# Fitting a minibinder to an Mrr domain

How does a small protein cover a greasy surface that is laced with charges? That is the problem posed by our target, a restriction endonuclease type IV Mrr domain-containing protein from Nitrospirota. Leucines and phenylalanines share the site with arginines, glutamates and aspartates, and a 66-residue minibinder has to accommodate them all. Every complex here is a computer model, and every binding outcome is predicted from those models rather than measured.

Target sequence: MNALGFIRKLCTRFHALVRELRLRSENRPPFDVEDEHDVRDMVRALLCLEFEDLSMEEWTPPYAGSASRTDFFLKQERIVIVVKKTRQGLGAKEIADQVAIDFQRYSIHPNCHMLLCFIYDPEGRVVNPRRLEANLARESAGRTVEVLIAPK

Starting binder: MSFEDLTKEELIELLERAAEAGENPGFSPEELALGEAFIEIFGDASFNARRLVRALREIYRRFLSR

Predicted starting complex, target first:
């Protein structure tokens, strides 16, 4: 499995994992995935299934404002992975605005060739996720943006 | 024995036995539940036992450090 193939599998199966963990909560305390920080932490752990710690780093863009959000940079693959979660007040329009900002921020990254945005949408707040994925995807100046919205 | 020396199949068997027996082979009950879920959803991936153990430790640390 190539790196990008694993990352796509991670994103598309993420909700199935969350549901499996919730199913187990009736018998054992689970790790709850509720907010975007929880999603990011679980993604970090899942990336460890395929990538070594030395091949991966957490990165905060230099001009990220007051938030200390951490994204993931796969050094050998030259992929930045950004995680977002929809919620009330943060749907398709807000996500699109954030992705545009992220693309600009990562355009100055010395080694990034691809920005992969995983959007976790467990409540189906994005009505037409395939259209939004297509609208946000782009390739410019040797840099690529891919958006993966899951579940669908 | 280091968990890193196990094959994926051996680690899966170890986790399943530990969960059934209530034994703690260096994993908390929460880590065992995560391991079972990871195997259920991603068991067809090519990860090995060492990567599974590392992933379990990573999420345990991050979720319990809150």
């Amino acid at each position: 499995m190539n790196a990008l193939g694993f990352i796509r599998k991670l994103c598309t199966r993420f909700h199935a994992l969350v549901r499996e963990l919730r199913l187990r909560s009736e018998n054992r305390p689970p790790f709850d995935v509720e907010d975007e920080h929880d999603v990011r932490d679980m993604v970090r752990a899942l990336l460890c299934l395929e990538f070594e710690d030395l091949s991966m780093e957490e990165w905060t863009p230099p001009y990220a404002g007051s938030a200390s959000r951490t994204d993931f940079f796969l050094k050998q693959e030259r992929i930045v992975i950004v995680v977002k979660k929809t919620r009330q007040g943060l749907g398709a329009k807000e996500i699109a605005d954030q992705v545009a900002i992220d693309f600009q921020r990562y355009s100055i990254h010395p080694n990034c060739h691809m920005l992969l945005c995983f959007i976790y949408d467990p409540e189906g707040r994005v009505v037409n996720p395939r259209r939004l994925e297509a609208n946000l995807a782009r390739e410019s100046a040797g840099r690529t943006v891919e958006v993966l919205i899951a579940p669908k | 024995m280091s968990f890193e020396d196990l094959t994926k199949e051996e680690l899966i068997e170890l986790l399943e036995r530990a969960a059934e027996a209530g034994e703690n082979p260096g994993f908390s009950p929460e880590e065992l539940a995560l391991g079972e879920a990871f195997i259920e959803i991603f068991g067809d991936a090519s990860f090995n036992a060492r990567r599974l153990v590392r992933a379990l430790r990573e999420i345990y640390r991050r979720f319990l450090s809150r």

The binder meets the target with its second helix, its third helix and the loop between them. Edits always refer to the binder, and each trial starts from the best design so far.

## 1. R50N

Does binding get better or worse with R50N? Most likely neither. R50, on the binder's third helix, forms a salt bridge with target E52, whereas asparagine finds no lasting partner. That bridge appears dispensable, and we keep the starting design.

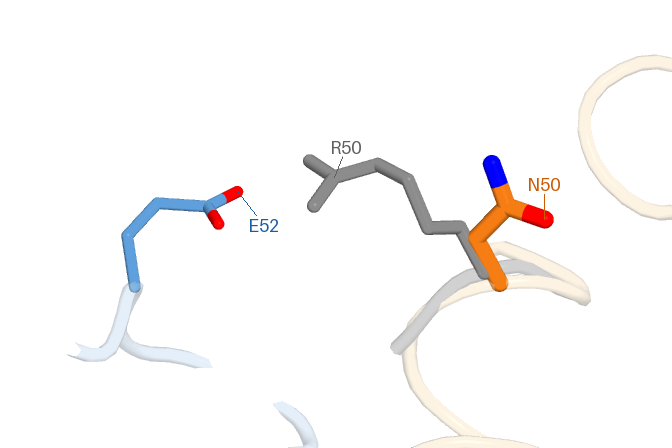
R50N near target E52, with the old side chain in gray, the new one in orange and the target in blue. Throughout, dashed lines are the polar contacts of just the one model drawn; the text goes by what most predictions agree on, which may be fewer bonds.

## 2. A33V and F42E

Do A33V and F42E hurt binding? Yes, the prediction is much worse. In the binder's second helix, A33 only grazes the target, while F42 lies against target K9, L10, R13, L17 and L46. The variant cannot be placed reliably. A charge among those leucines is the likelier culprit, though the edits are not tested separately.

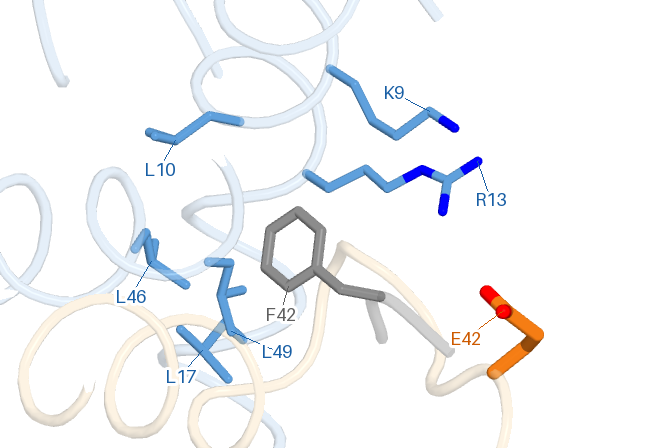
F42E laid onto the earlier design's pose, with target K9, L10, R13, L17, L46 and L49.

## 3. A45L

Suppose we can only afford variants that improve binding: does A45L qualify? It does, as predicted binding goes up. The alanine, in the binder's connecting loop, hardly reaches target F6, but leucine rests against both F6 and M1. The added nonpolar contact seems to outweigh the loss of a salt bridge between binder D44 and target K9. We carry A45L forward.

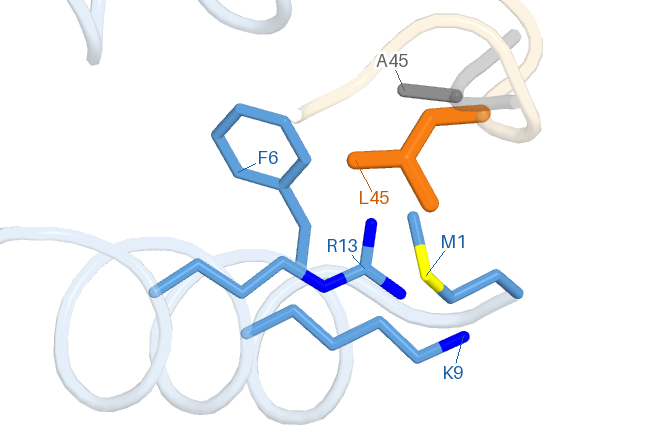
A45L with target M1, F6, K9 and R13.

## 4. F42R and E58L

Does a variant with F42R and E58L outperform the best design so far? No, it is predicted to fall far short. The edits remove the binder's ring from the leucine patch and its third-helix glutamate from a salt bridge with target R44. No dependable pose emerges. Arginine probably suits that oily patch poorly, although E58L may share the blame.

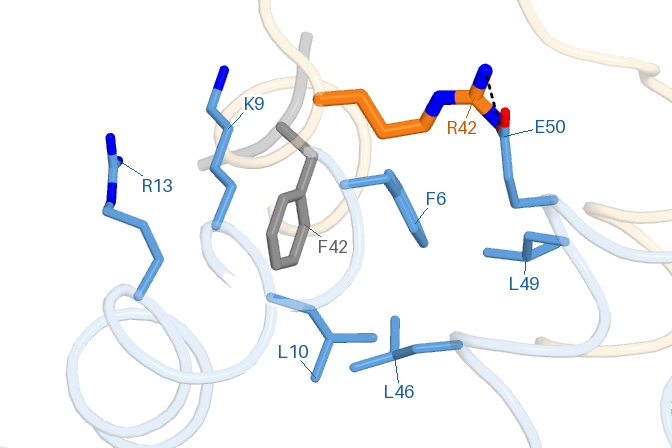
F42R with target F6, K9, L10, R13, L46, L49 and E50.

## 5. F42Y, D44Q and R54T

Which way does binding move with F42Y, D44Q and R54T? Most likely down, and steeply. Tyrosine brings a hydroxyl to the leucine patch, while the other edits remove the charges that pair binder D44 with target R13 and binder R54 with target D53. Without a trustworthy pose, we cannot tell which loss matters most.

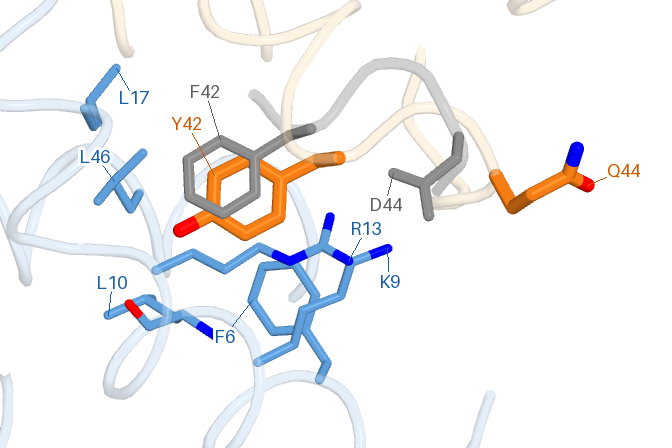
F42Y and D44Q with target F6, K9, L10, R13, L17 and L46.

## 6. I41M and A55I

Is binding harmed by I41M and A55I? Yes, severely, according to the prediction. Binder I41 nestles against target R13, A16, L17 and E20, and A55, in the binder's third helix, touches target L49. A longer chain at one spot or a bulkier one at the other could crowd the helices off the target, but the variant's pose is too uncertain to show this.

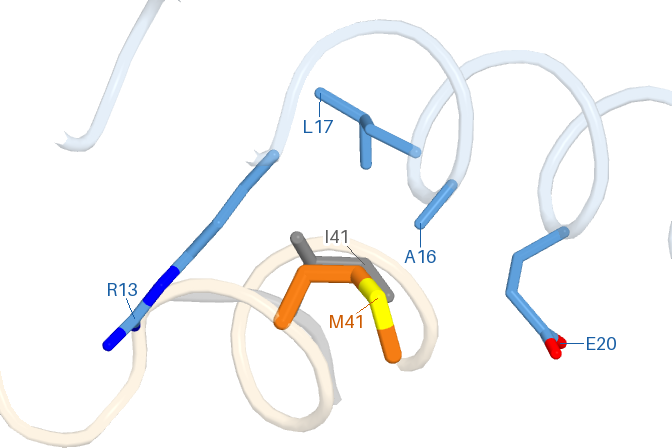
I41M with target R13, A16, L17 and E20.

## 7. D44Y and L45F

If only improvements are worth paying for, do D44Y and L45F make the cut? They don't: predicted binding drops sharply. In the binder's loop, aromatic rings replace the aspartate paired with target R13 and the leucine on target M1 and F6. No convincing pose results, and either the lost charge or the extra bulk could be responsible.

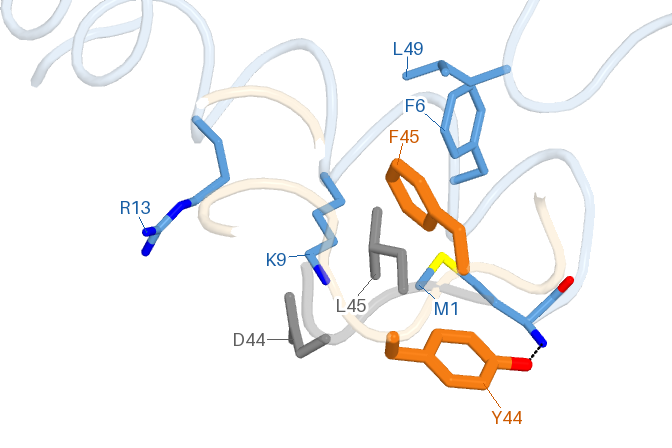
L45F and D44Y with target M1, F6, K9, R13 and L49.

## 8. A37L and E40R

Do A37L and E40R beat the best design so far? No, the two designs are predicted to perform alike. On the binder's second helix, leucine keeps alanine's contacts with target E20 and L21 and adds L17 and R24. Arginine turns a like-charge encounter with target E20 into a salt bridge, but sits near the positive R24. Binder L34 and F42 lose some packing, so gains and losses may cancel. Neither edit is kept.

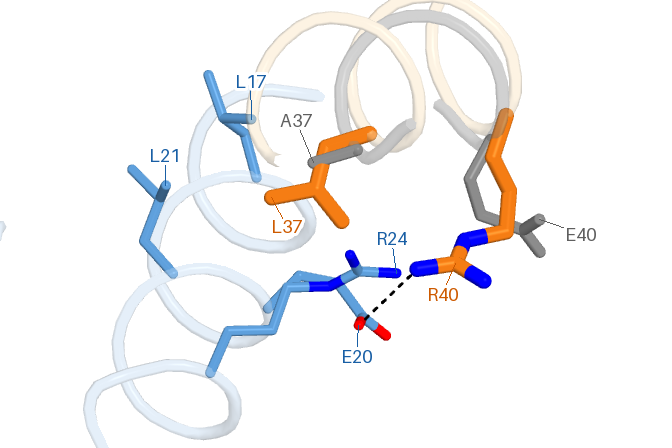
A37L and E40R with target L17, E20, L21 and R24.

## 9. I41L and R51Q

Is binding better or worse with I41L and R51Q? Much worse, most likely. Leucine preserves the backbone hydrogen bond to target R13 but no longer packs against that residue. On the binder's third helix, glutamine keeps arginine's contact with target L49 while giving up E50 and the salt bridge to E52. Either the altered branching or the missing charge could explain the fall.

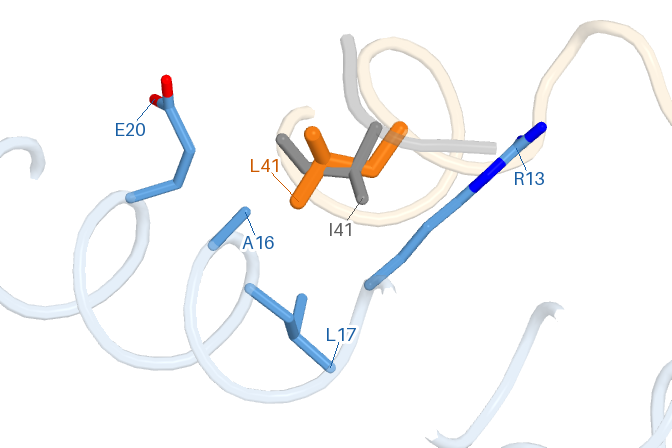
I41L with target R13, A16, L17 and E20.

## 10. A37F and F63Y

Do A37F and F63Y weaken binding? Yes, the predicted loss is large. Binder A37 sits against target E20 and L21, and F63, late in the third helix, against target F31, D38, D41 and M42. Both edits add bulk where the proteins already touch. Crowding is plausible, but there is no reliable pose to inspect.

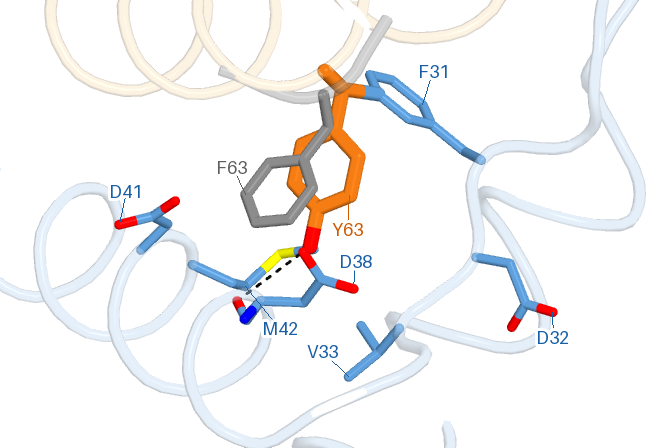
F63Y with target F31, D32, V33, D38, D41 and M42.

## 11. E36L and I41V

On a budget reserved for better binders, do E36L and I41V earn a place? They do, with a rise in predicted binding. Leucine, on the binder's second helix, loses glutamate's salt bridge to target R24 but still leans on that side chain. Valine lets go of target E20 while holding R13, A16 and L17. Like isoleucine, it branches at the beta carbon, a shape that may suit this spot. The contacts alone don't explain the gain, and both edits go forward.

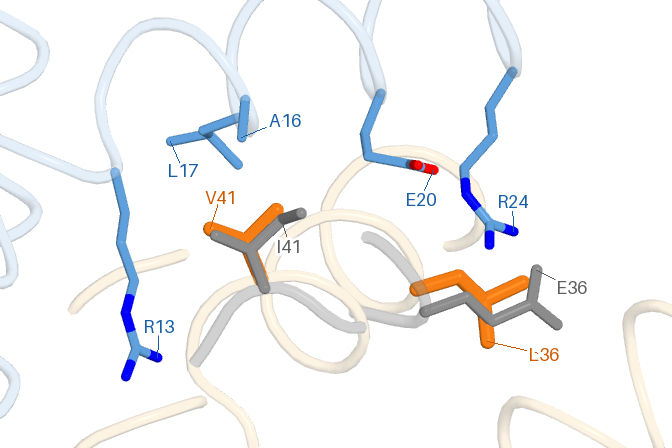
I41V and E36L with target R13, A16, L17, E20 and R24.

## 12. E40Y, R51T and F63N

Does the combination of E40Y, R51T and F63N outdo the best design so far? No, it is predicted to underperform. Tyrosine still touches target E20, now without repulsion, but threonine loses the salt bridges to target E50 and E52. Asparagine reaches only target F31, where phenylalanine also covers V33, D38, D41 and M42. These losses along the binder's third helix probably outweigh any relief at position 40.

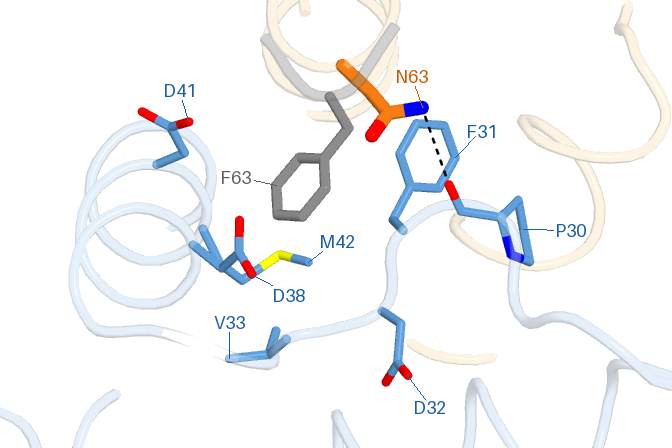
F63N with target P30, F31, D32, V33, D38, D41 and M42.

## 13. V41Y

Will binding improve or decline with V41Y? It most likely declines a great deal. Tyrosine keeps the backbone hydrogen bond to target R13 but trades packing on R13 for E20. Further along the helix, binder E30, L34 and L36 lose contact with target P30, F31 and R24, respectively. This edit comes alone, so we can infer that the ring is too large here and perhaps levers the helix away.

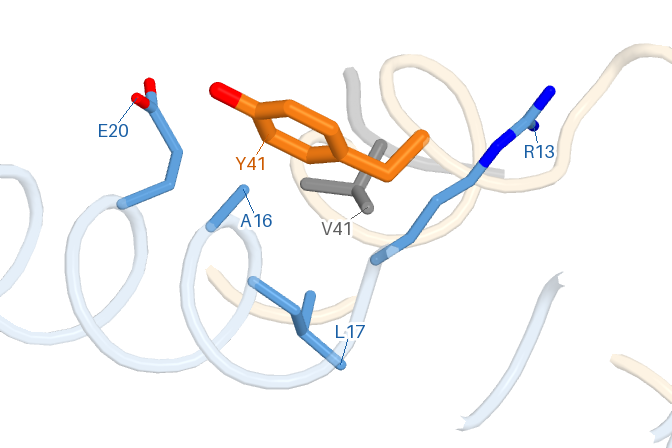
V41Y with target R13, A16, L17 and E20.

## 14. E40K and S46P

Do E40K and S46P hurt binding? No, they are predicted to help. Lysine replaces repulsion from target E20 with a salt bridge, though target R24 remains close. In the binder's loop, serine merely brushes target E50, whereas proline packs against target F6 and may stiffen the backbone. Arginine makes the same bridge in trial 8 with no net gain, so we cannot simply credit the charge. Both edits are kept.

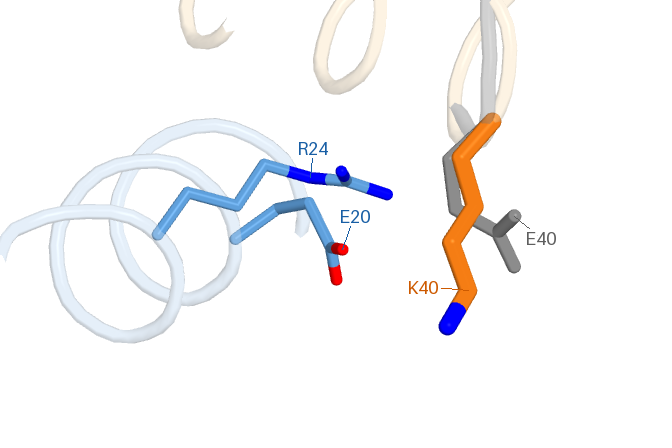
E40K with target E20 and R24.

## 15. L45E and R54L

Would L45E and R54L qualify if we paid only for gains? They wouldn't, because predicted binding goes down. Glutamate forms a salt bridge with target K9 but loses M1, and neighboring binder P46 slips off target F6. Leucine at 54 scarcely touches target C48, forfeiting arginine's hydrogen bonds to the target backbone and its salt bridges with E52 and D53. The new ion pair apparently cannot cover these losses.

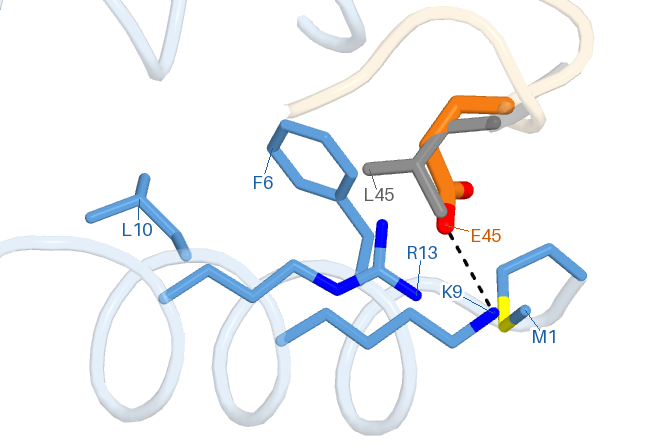
L45E with target M1, F6, K9, L10 and R13.

## 16. A37F and R62H

Can A37F with R62H surpass the best design so far? No, it is predicted to do far worse. Phenylalanine adds contact with target R24, yet binder E30, L34 and L36 each lose packing, as though the ring props up the second helix. On the third helix, histidine hydrogen-bonds to target D38 and D41 in place of arginine's salt bridges to target D41 and E58. Both variants containing A37F fare badly, but neither isolates it.

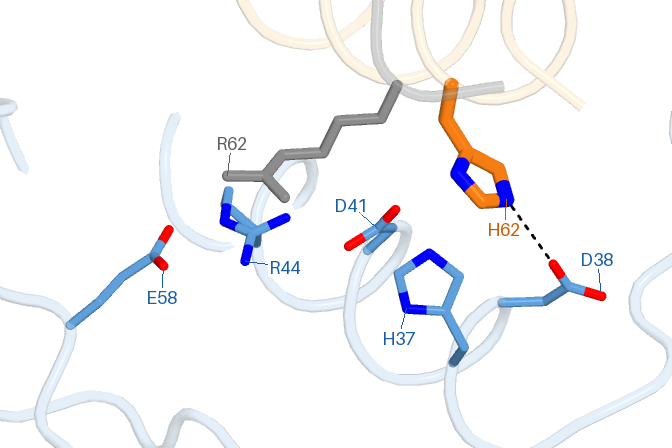
R62H with target H37, D38, D41, R44 and E58.

## 17. F3P, E30M and F38L

Does binding get worse or better with F3P, E30M and F38L? Better, most likely. Binder position 3 makes no stable target contact before or after. On the second helix, methionine takes over glutamate's contacts with target P30 and F31, arguably a better match for those nonpolar rings. Leucine at 38 keeps target L17 but releases L46 and L49, and binder F42 now reaches L49. The contacts don't reveal which edit helps, and all three are kept.

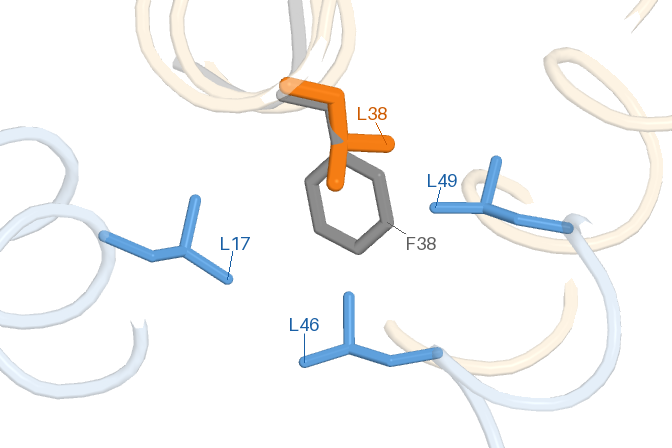
F38L with target L17, L46 and L49.

## What this target wants

The best design overall comes from trial 17 and carries F3P, E30M, E36L, F38L, E40K, I41V, A45L and S46P. Its interface is modeled with confidence, and it is predicted to bind far better than the starting design.

Final binder: MSPEDLTKEELIELLERAAEAGENPGFSPMELALGLALIKVFGDLPFNARRLVRALREIYRRFLSR

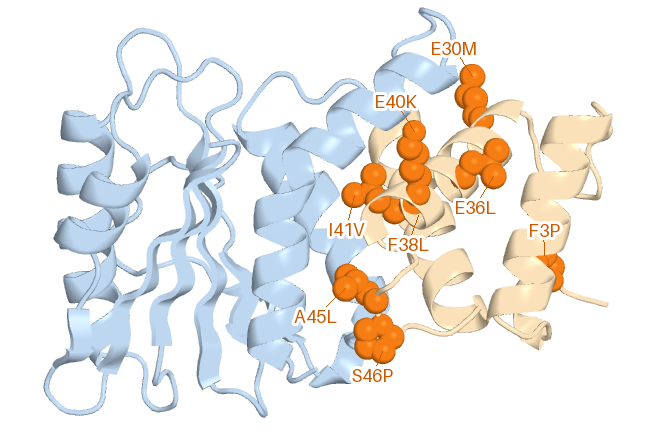
The whole final complex, with the target in pale blue, the binder in pale orange and side chains that differ from the start as orange spheres.

The predictions favor a nonpolar center: binder F42 on target L10, L17, L46 and L49, beside a compact, beta-branched residue at binder position 41. They also favor leucine at 45, against target M1 and F6, the only gain traced to a single edit. Binder F63 covers target F31 and M42, while M30, L36, L38 and P46 supply nonpolar contacts whose individual worth is untested.

Around these, the favored designs match charges: binder K40 with target E20, D44 with R13, R51 with E52, R54 with D53, and R62 with D41. Not every salt bridge counts, as binder R50 suggests.

The clearest thing to avoid is a large ring at binder position 41. With less certainty, since the edits come in groups, the predictions also argue against polar or charged groups at 42, phenylalanine at 37, replacing F63, and stripping the charge from 44, 51, 54 or 62.